# A nanobody against a HAD-IA family hydrolase

The starting design was a nanobody that sat against a HAD-IA family hydrolase from Chloroflexota mainly through its third binding loop, CDR3.

Target sequence: MPTLKLLIFDWGDTVMAELPDFVGKMVDAPHVEALPGIGAALAELQPHYRMVLASNANLSGPADIRAALHRVNLDAYFEAFFASSVMGAAKPDPAFFEIVLRECGCVAHEAACIGDTFEKDIIGGKQAGLRAIWYNWKNAIIPADSMLRPDATIIHHDELAAAVHRLAHA

Starting nanobody: QVQLQESGGGLVQAGGSLRLSCAASGSGFSFYNMGWYRQAPGKEREFVAAIFSNGRTNYADSVKGRFTISRDNAKNTVYLQMNSLKPEDTAVYYCAVFLGLVSSADYWGQGTQVTVSS

This is the structural model for those sequences.
């Protein structure tokens, strides 16, 4: 039995590009954009893993996140949408990931998180006992004093499915 | 976007049974996580039962062993079989879709009244 069952994706700058100059919900923006290669990666992963979105979104709730993903034709890949604004916890607090795991009926070693923000996604995920894939498309440097490391680092989403596969069979 | 319509409520004697139905319209029913919730007079709405798109179920402690949630994706319908009913089960029962937390459902039906007499 594969040990990895659930992939927990960050939303902004992981699946859809953040809009730093736009005030409001992403779903209401004039233009929205998926990150390069994410659609092909999700399509390859979908037959093998359950996938959910989990975001520190302040303004957008689950329905808003799903609607924004619909604008880029990615909503159907995700079975659930979690926003810190309605959860009572936020990344990097391990309680955030513990809530997601409980709602999905999984334990920590059955899940991996994928995100672009080292502290929120990688440190938060690892402290909650998850495997973590760092989508480091901005080429950020790991803080010198960090004792926790991602289980994989990718720069492009065309690397994502292979990275997940390696974790699932390691 | 999804429209939900409950049916099957009514008056029943304590110890009796009812089966609630929730018909959903719109596309993508097989991908939705569905739940039943209830609200008694003067109380807050509470979770009763959930069925996920993959068939997994979850129940409130107060109804475990008495209520069964099920779904029929071909008919776009969710059911709640309620057995061994008690007067404290008296409430308006709502069908809902939840996209994230089960406690924070996102799309609601209009509700159907269940009244359990002693």
């Amino acid at each position: 039995m594969p040990t990895l069952k659930l992939l927990i994706f960050d939303w902004g700058d992981t699946v859809m590009a953040e809009l730093p100059d736009f005030v409001g919900k992403m779903v209401d923006a004039p233009h929205v954009e998926a990150l390069p290669g994410i659609g092909a990666a999700l399509a390859e992963l979908q037959p093998h893993y359950r996938m959910v979105l989990a975001s520190n979104a302040n303004l957008s709730g689950p329905a808003d996140i799903r609607a924004a993903l619909h604008r880029v034709n990615l909503d159907a890949y995700f079975e659930a949408f979690f926003a810190s604004s309605v959860m009572g916890a936020a990344k990097p607090d391990p309680a955030f990931f513990e809530i997601v795991l409980r709602e999905c009926g999984c334990v920590a070693h059955e899940a991996a998180c994928i995100g672009d923000t080292f502290e929120k996604d990688i440190i938060g995920g690892k402290q909650a006992g998850l495997r973590a894939i760092w989508y480091n498309w901005k080429n950020a440097i790991i803080p010198a004093d960090s004792m926790l490391r991602p289980d994989a680092t990718i720069i492009h989403h065309d690397e994502l499915a292979a990275a997940v596969h390696r974790l699932a069979h390691a | 976007q999804v429209q939900l319509q409950e049916s099957g409520g009514g008056l029943v004697q304590a110890g009796g049974s009812l089966r609630l139905s929730c018909a959903a319209s719109g596309s993508g029913f097989s991908f939705y996580n569905m739940g039943w919730y209830r609200q008694a007079p003067g109380k807050e709405r509470e979770f009763v039962a959930a069925i996920f798109s993959n068939g997994r179920t979850n129940y409130a402690d107060s109804v475990k062993g008495r209520f069964t949630i099920s779904r029929d994706n071909a008919k776009n319908t969710v059911y709640l079989q309620m057995n061994s009913l008690k007067p404290e089960d008296t409430a308006v029962y709502y069908c809902a879709v939840f996209l994230g937390l089960v406690s924070s459902a996102d799309y609601w039906g209009q509700g159907t009244q269940v009244t359990v007499s002693s």

Numbering runs sequentially along each chain and follows no antibody scheme. All structures here, and all gains, losses and ties in binding, were computational estimates rather than measurements.

In CDR3, Leu99 packed against the target's helical Pro62, Ala63 and Arg66 and made a backbone-to-backbone hydrogen bond with its strand residue Phe81. The binder's Leu101 rested on target Phe82, Met87 and Glu103. The binder's Val102 and, from CDR2, Arg56 both hydrogen-bonded to that same glutamate.

Each variant carried changes to the template, meaning the best binder so far, and was compared with it.

## CDR3 and the surface around the target's strand

Predicted binding after Asp106→Gln was far worse than the template's. This CDR3 aspartate had only grazed target Pro62 and Ala63, yet with the longer, neutral glutamine the binder could not be placed reliably. Such light contacts did not explain the loss; the aspartate may have supported the loop's shape.

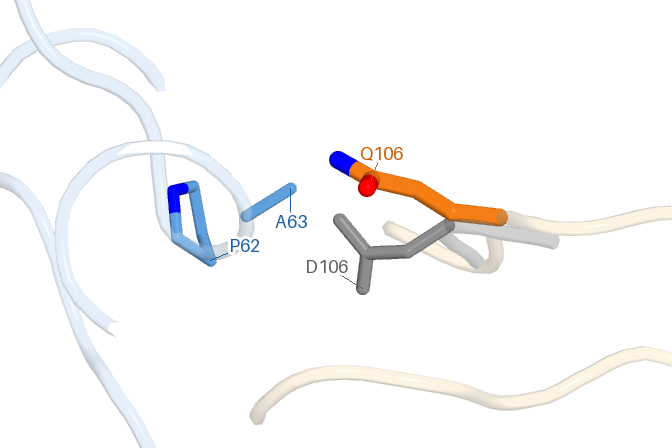
Asp106→Gln near target Pro62 and Ala63, with the old side chain gray, the new one orange and target residues blue. Here and below, any dashes link polar atoms that lie close in one sampled model; the discussion ignores those that don't recur across predictions.

With Gly100→Leu, computed affinity fell sharply. The glycine, between the two CDR3 leucines, had lightly touched target Phe81, Phe82 and Glu103, and the variant had no dependable pose. Glycine fits tight spaces and allows unusual backbone angles, and either property might have mattered here.

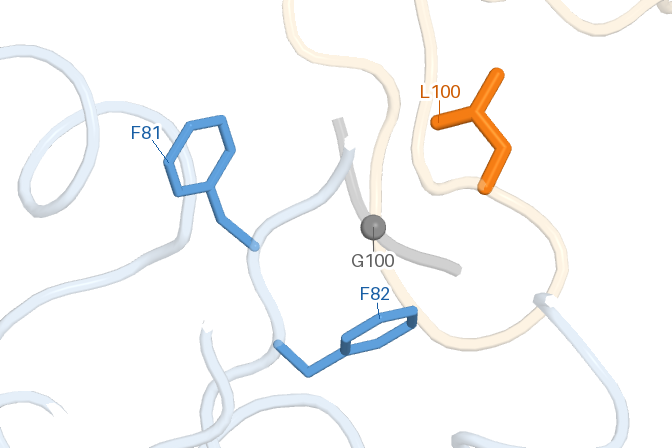
Gly100→Leu with target Phe81 and Phe82.

The Gly100→Phe variant was predicted to bind far more weakly than the template. Its placement, too, was uncertain. A ring could in principle stack against the target's phenylalanines, but both substitutions suggested that this position had no room for a large side chain.

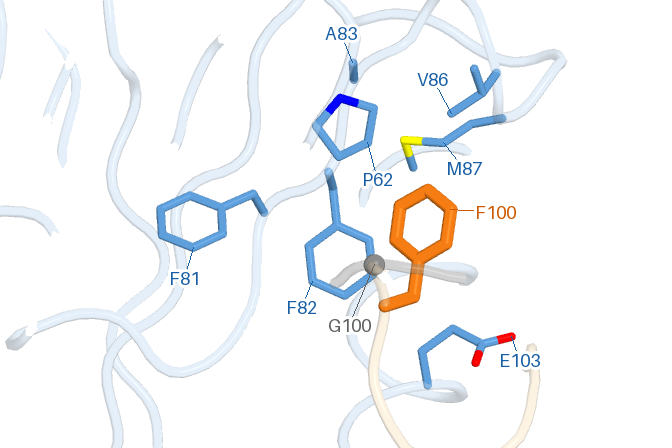
Gly100→Phe with target residues including Phe81, Phe82, Met87 and Glu103.

Once Leu101→Tyr was introduced, the modelled interaction weakened greatly. Leucine had packed against target Phe82, Met87 and Glu103, whereas tyrosine gave no trustworthy complex. A rigid ring with a polar tip probably suited this largely greasy patch less well than a compact aliphatic group.

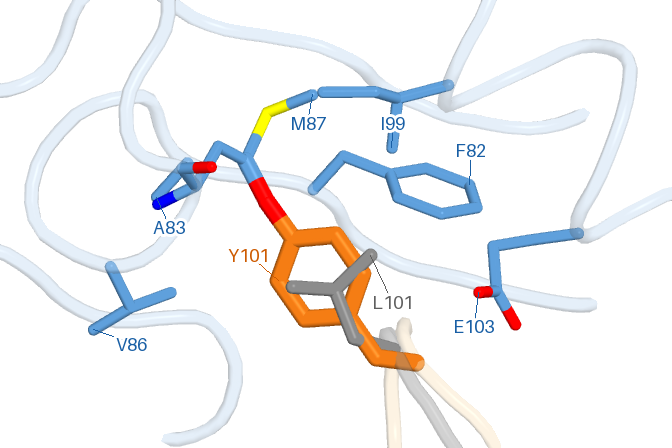
Leu101→Tyr with target residues including Phe82, Val86, Met87 and Glu103.

Expected binding after Asn33→Tyr was much poorer than the template's. This CDR1 asparagine had just brushed the target's loop residue Glu79, and the variant found no convincing position. Crowding by the larger ring was plausible, though the contacts did not establish it.

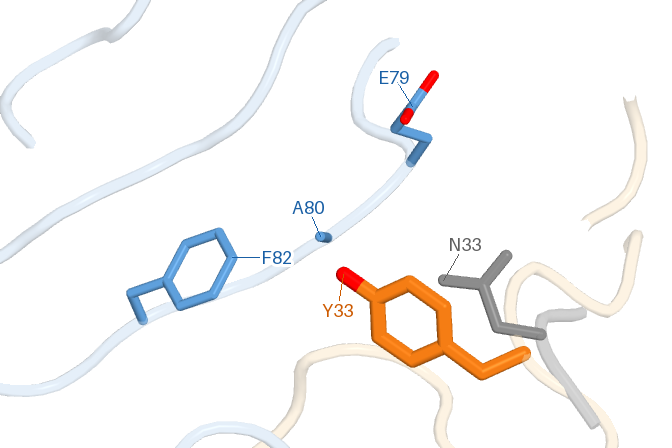
Asn33→Tyr with target Glu79, Ala80 and Phe82.

For Leu99→Ala/Asp106→Pro, predicted affinity dropped steeply. No reliable pose remained. Alanine removed most of the side chain that had covered target Pro62, Ala63 and Arg66, while proline constrained the backbone at a position already shown to be sensitive. Either change could have been responsible.

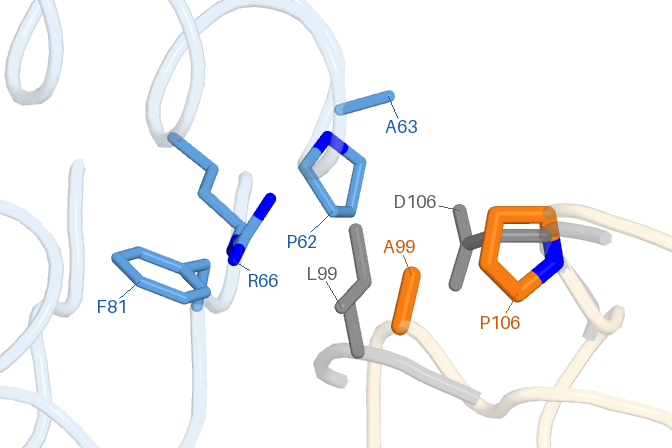
Leu99→Ala/Asp106→Pro with target Pro62, Ala63, Arg66 and Phe81.

## The rim near target Arg66, Ala76 and Glu79

The Tyr32→Asp variant was predicted to bind more strongly than the template. In CDR1, tyrosine had made only glancing contact with target Arg66, whereas aspartate formed a salt bridge with it. Pairing opposite charges likely made better use of that arginine. This variant became the template.

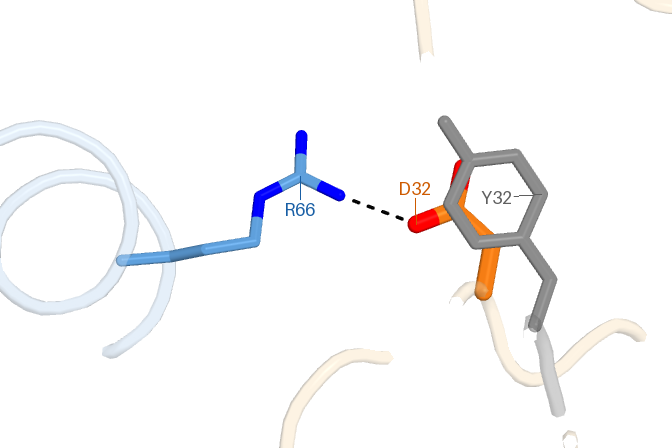
Tyr32→Asp with target Arg66.

Once Ser53→His was introduced, the computed interaction stayed about the same. The CDR2 serine had scarcely reached target Glu79, while histidine packed against it and formed a hydrogen bond. That bond may merely have replaced bonds to water, and the template kept its serine.

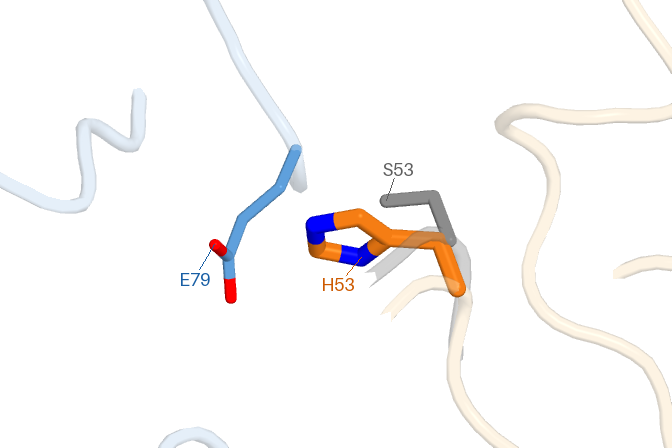
Ser53→His with target Glu79.

Modelled binding after Ser27→Tyr was on par with the template's. Neither residue at this CDR1 position held a lasting contact with the target. The binder's nearby Phe29 gained packing against target Arg66 and His70, without evident benefit, and the change was not kept.

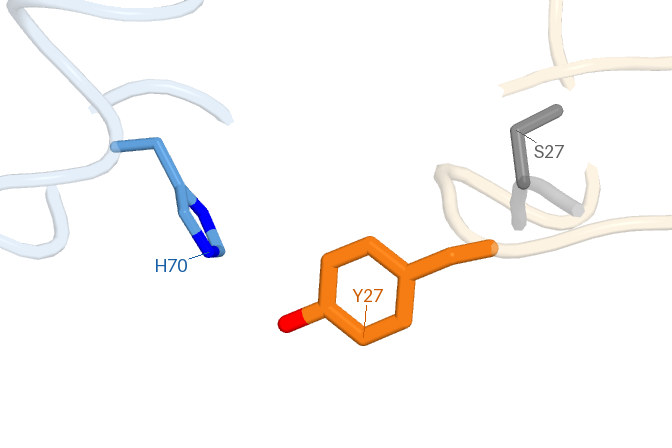
Ser27→Tyr with target His70.

With Phe31→Leu, predicted affinity was essentially retained. The CDR1 phenylalanine had packed on the target's helical Ala76, which the smaller leucine only skimmed. That packing apparently contributed little, and the template stayed as it was.

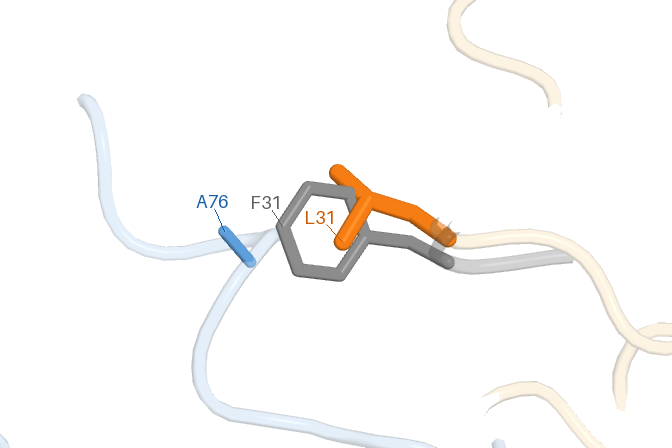
Phe31→Leu with target Ala76.

The Phe31→Met variant was expected to bind about as strongly as the template. The flexible methionine kept no steady contact with target Ala76 or any other target residue, reinforcing the inference that the ring was dispensable. It was not adopted.

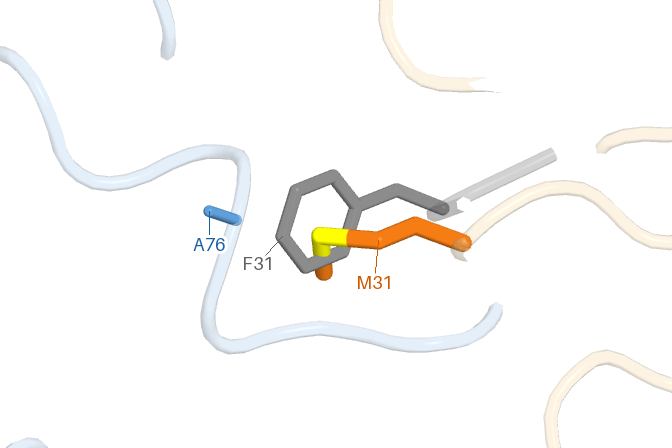
Phe31→Met with target Ala76.

## The CDR loops across the target's helices

Once Tyr107→Trp was introduced, the modelled interaction persisted largely unaltered. At the end of CDR3, tyrosine had grazed target Ala63 and Arg66; tryptophan grazed only Ala63, while the binder's Leu101 gained packing on target Val86. A larger ring seemed to offer little at this edge, so tyrosine stayed.

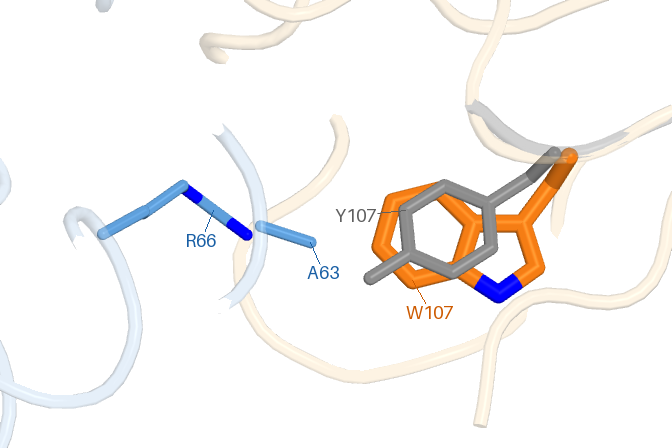
Tyr107→Trp with target Ala63 and Arg66.

Predicted binding after Leu101→Tyr/Asp106→Phe was far below the template's. No credible pose replaced the one in which Leu101 had met target Phe82, Met87 and Glu103 and Asp106 had skirted target Pro62 and Ala63. Tyrosine alone had been damaging earlier, so phenylalanine's own effect remained unknown.

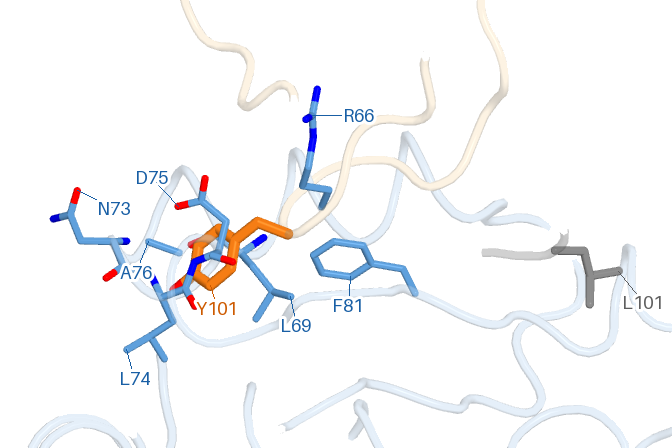
Leu101→Tyr, from the Leu101→Tyr/Asp106→Phe variant, with target residues including Arg66, Leu69, Ala76 and Phe81.

For Phe31→Val/Arg56→Tyr, computed affinity diminished. Valine lost the contact with target Ala76. Arg56, although near the like-charged target Arg50, had hydrogen-bonded to the backbone of target Glu103 and packed on Cys104; tyrosine only rested on target Gly105. The earlier tolerance at position 31 made the arginine's loss the likelier cause, but this pair could not prove it.

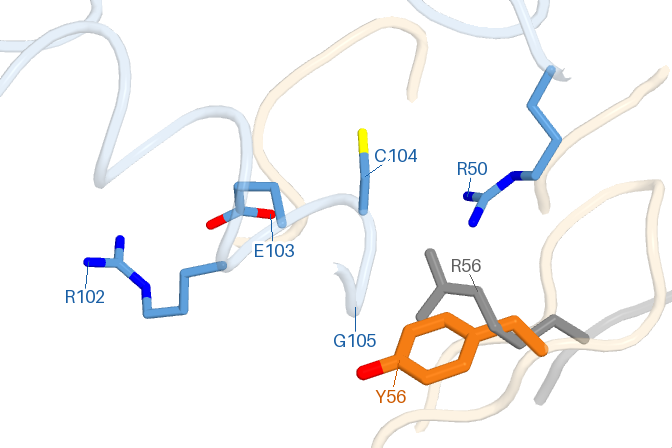
Arg56→Tyr, from the Phe31→Val/Arg56→Tyr variant, with target Arg50, Glu103, Cys104 and Gly105.

The Ser30→Arg variant was predicted to bind more tightly than the template. The CDR1 serine had made no steady target contact. Arginine packed on target Ala76 and hydrogen-bonded to its backbone, while its own backbone bonded to target Arg66. Its long reach and hydrogen-bond donors probably let it engage a surface that serine missed. This variant became the template.

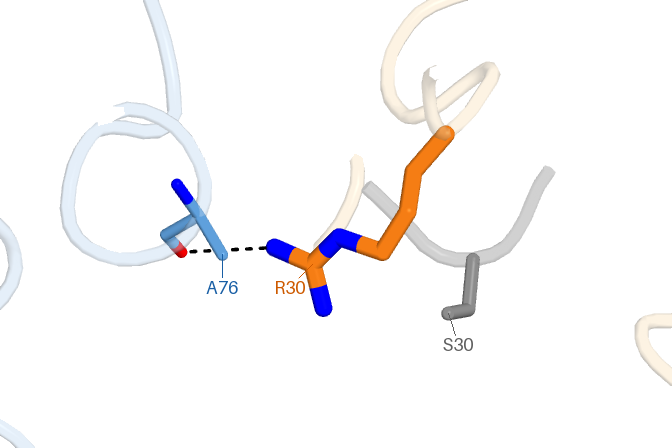
Ser30→Arg with target Ala76.

## The patch around target Phe82 and Glu103

Once Leu101→Glu was introduced, the predicted interaction weakened drastically. The binder no longer had a well-defined placement. Glutamate would have brought a negative charge against the target's nonpolar Phe82 and Met87 and its like-charged Glu103, a probable mismatch on both grounds.

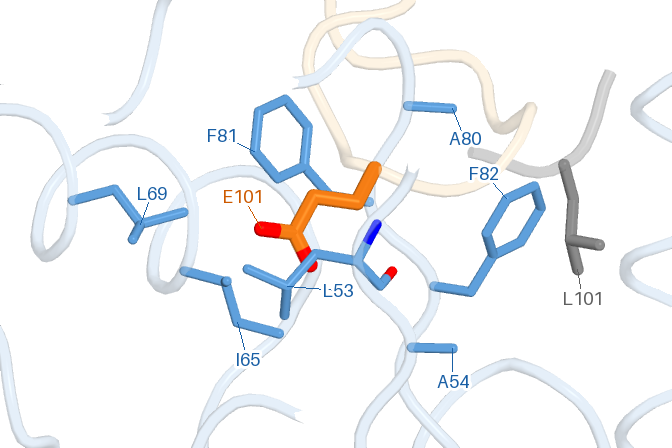
Leu101→Glu with target residues including Leu69, Ala80, Phe81 and Phe82.

Computed binding after Arg56→Gln was worse than the template's. Glutamine lost the hydrogen bond to target Glu103 and the packing on Cys104, and the binder's Arg30 also lost its backbone bond to target Arg66. Arginine's contacts seemed to outweigh any repulsion from target Arg50, consistent with the tyrosine variant.

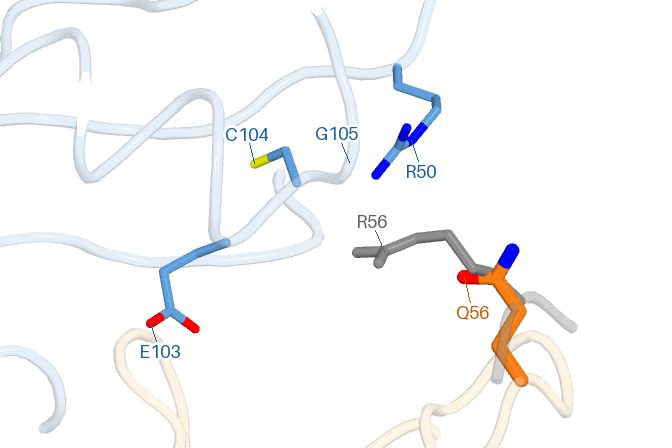
Arg56→Gln with target Arg50, Glu103, Cys104 and Gly105.

With Leu101→Ile/Ala105→Pro, predicted affinity improved. Isoleucine preserved the packing on target Phe82, Met87 and Glu103, and the binder's Val102 gained packing on Glu103. Neither alanine nor proline at CDR3 position 105 steadily touched the target. Two hydrogen bonds disappeared: from the binder's Arg30 backbone to target Arg66, and from its Asn33 to the backbone of target Glu79. Branched isoleucine and rigid proline may have steadied the loop, but neither was tested alone. Both were carried forward.

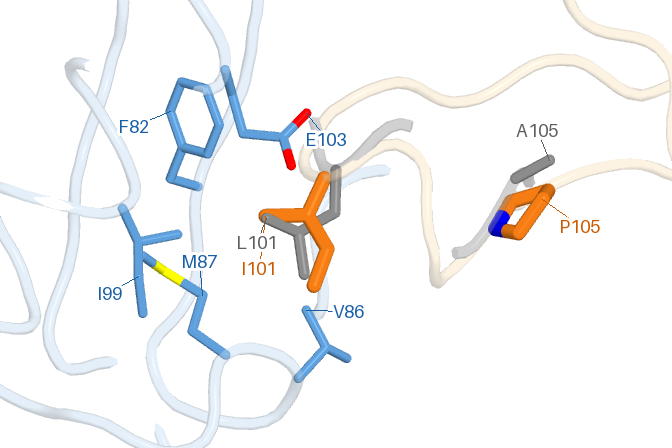
Leu101→Ile/Ala105→Pro with target Phe82, Val86, Met87, Ile99 and Glu103.

## The whole interface

The best design overall carried Ser30→Arg/Tyr32→Asp/Leu101→Ile/Ala105→Pro. It was predicted to bind far better than the starting nanobody, with a confidently modelled interface.

Final nanobody: QVQLQESGGGLVQAGGSLRLSCAASGSGFRFDNMGWYRQAPGKEREFVAAIFSNGRTNYADSVKGRFTISRDNAKNTVYLQMNSLKPEDTAVYYCAVFLGIVSSPDYWGQGTQVTVSS

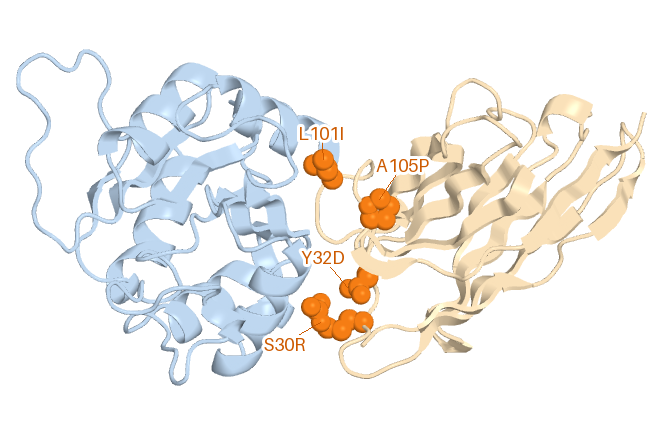
The final complex, with the target pale blue, the binder pale orange and side chains that differ from the start as orange spheres.

## What this target wants from a binder

The predictions favored an interface centered on CDR3. Leu99 covered target Pro62, Ala63 and Arg66 and bonded to the Phe81 backbone. Position 101 suited an aliphatic side chain, leucine or isoleucine, against target Phe82, Met87 and Glu103, while Val102 packed on and bonded to Glu103. Proline at binder position 105 was favored together with Ile101.

Around that core, the models preferred aspartate at binder position 32 to pair with target Arg66, and arginine at 56 to reach the backbone of target Glu103. Arginine was also favored at 30, though with a caution: in the final model its Ala76 contacts were no longer evident, and it lay near the like-charged target Arg66.

Changes tried singly at binder positions 27, 31, 53 and 107 made little computed difference, even when they added contacts. The predictions argued against bulky replacements for the binder's Gly100, tyrosine or glutamate at 101, tyrosine at 33, glutamine at 106, and giving up Arg56.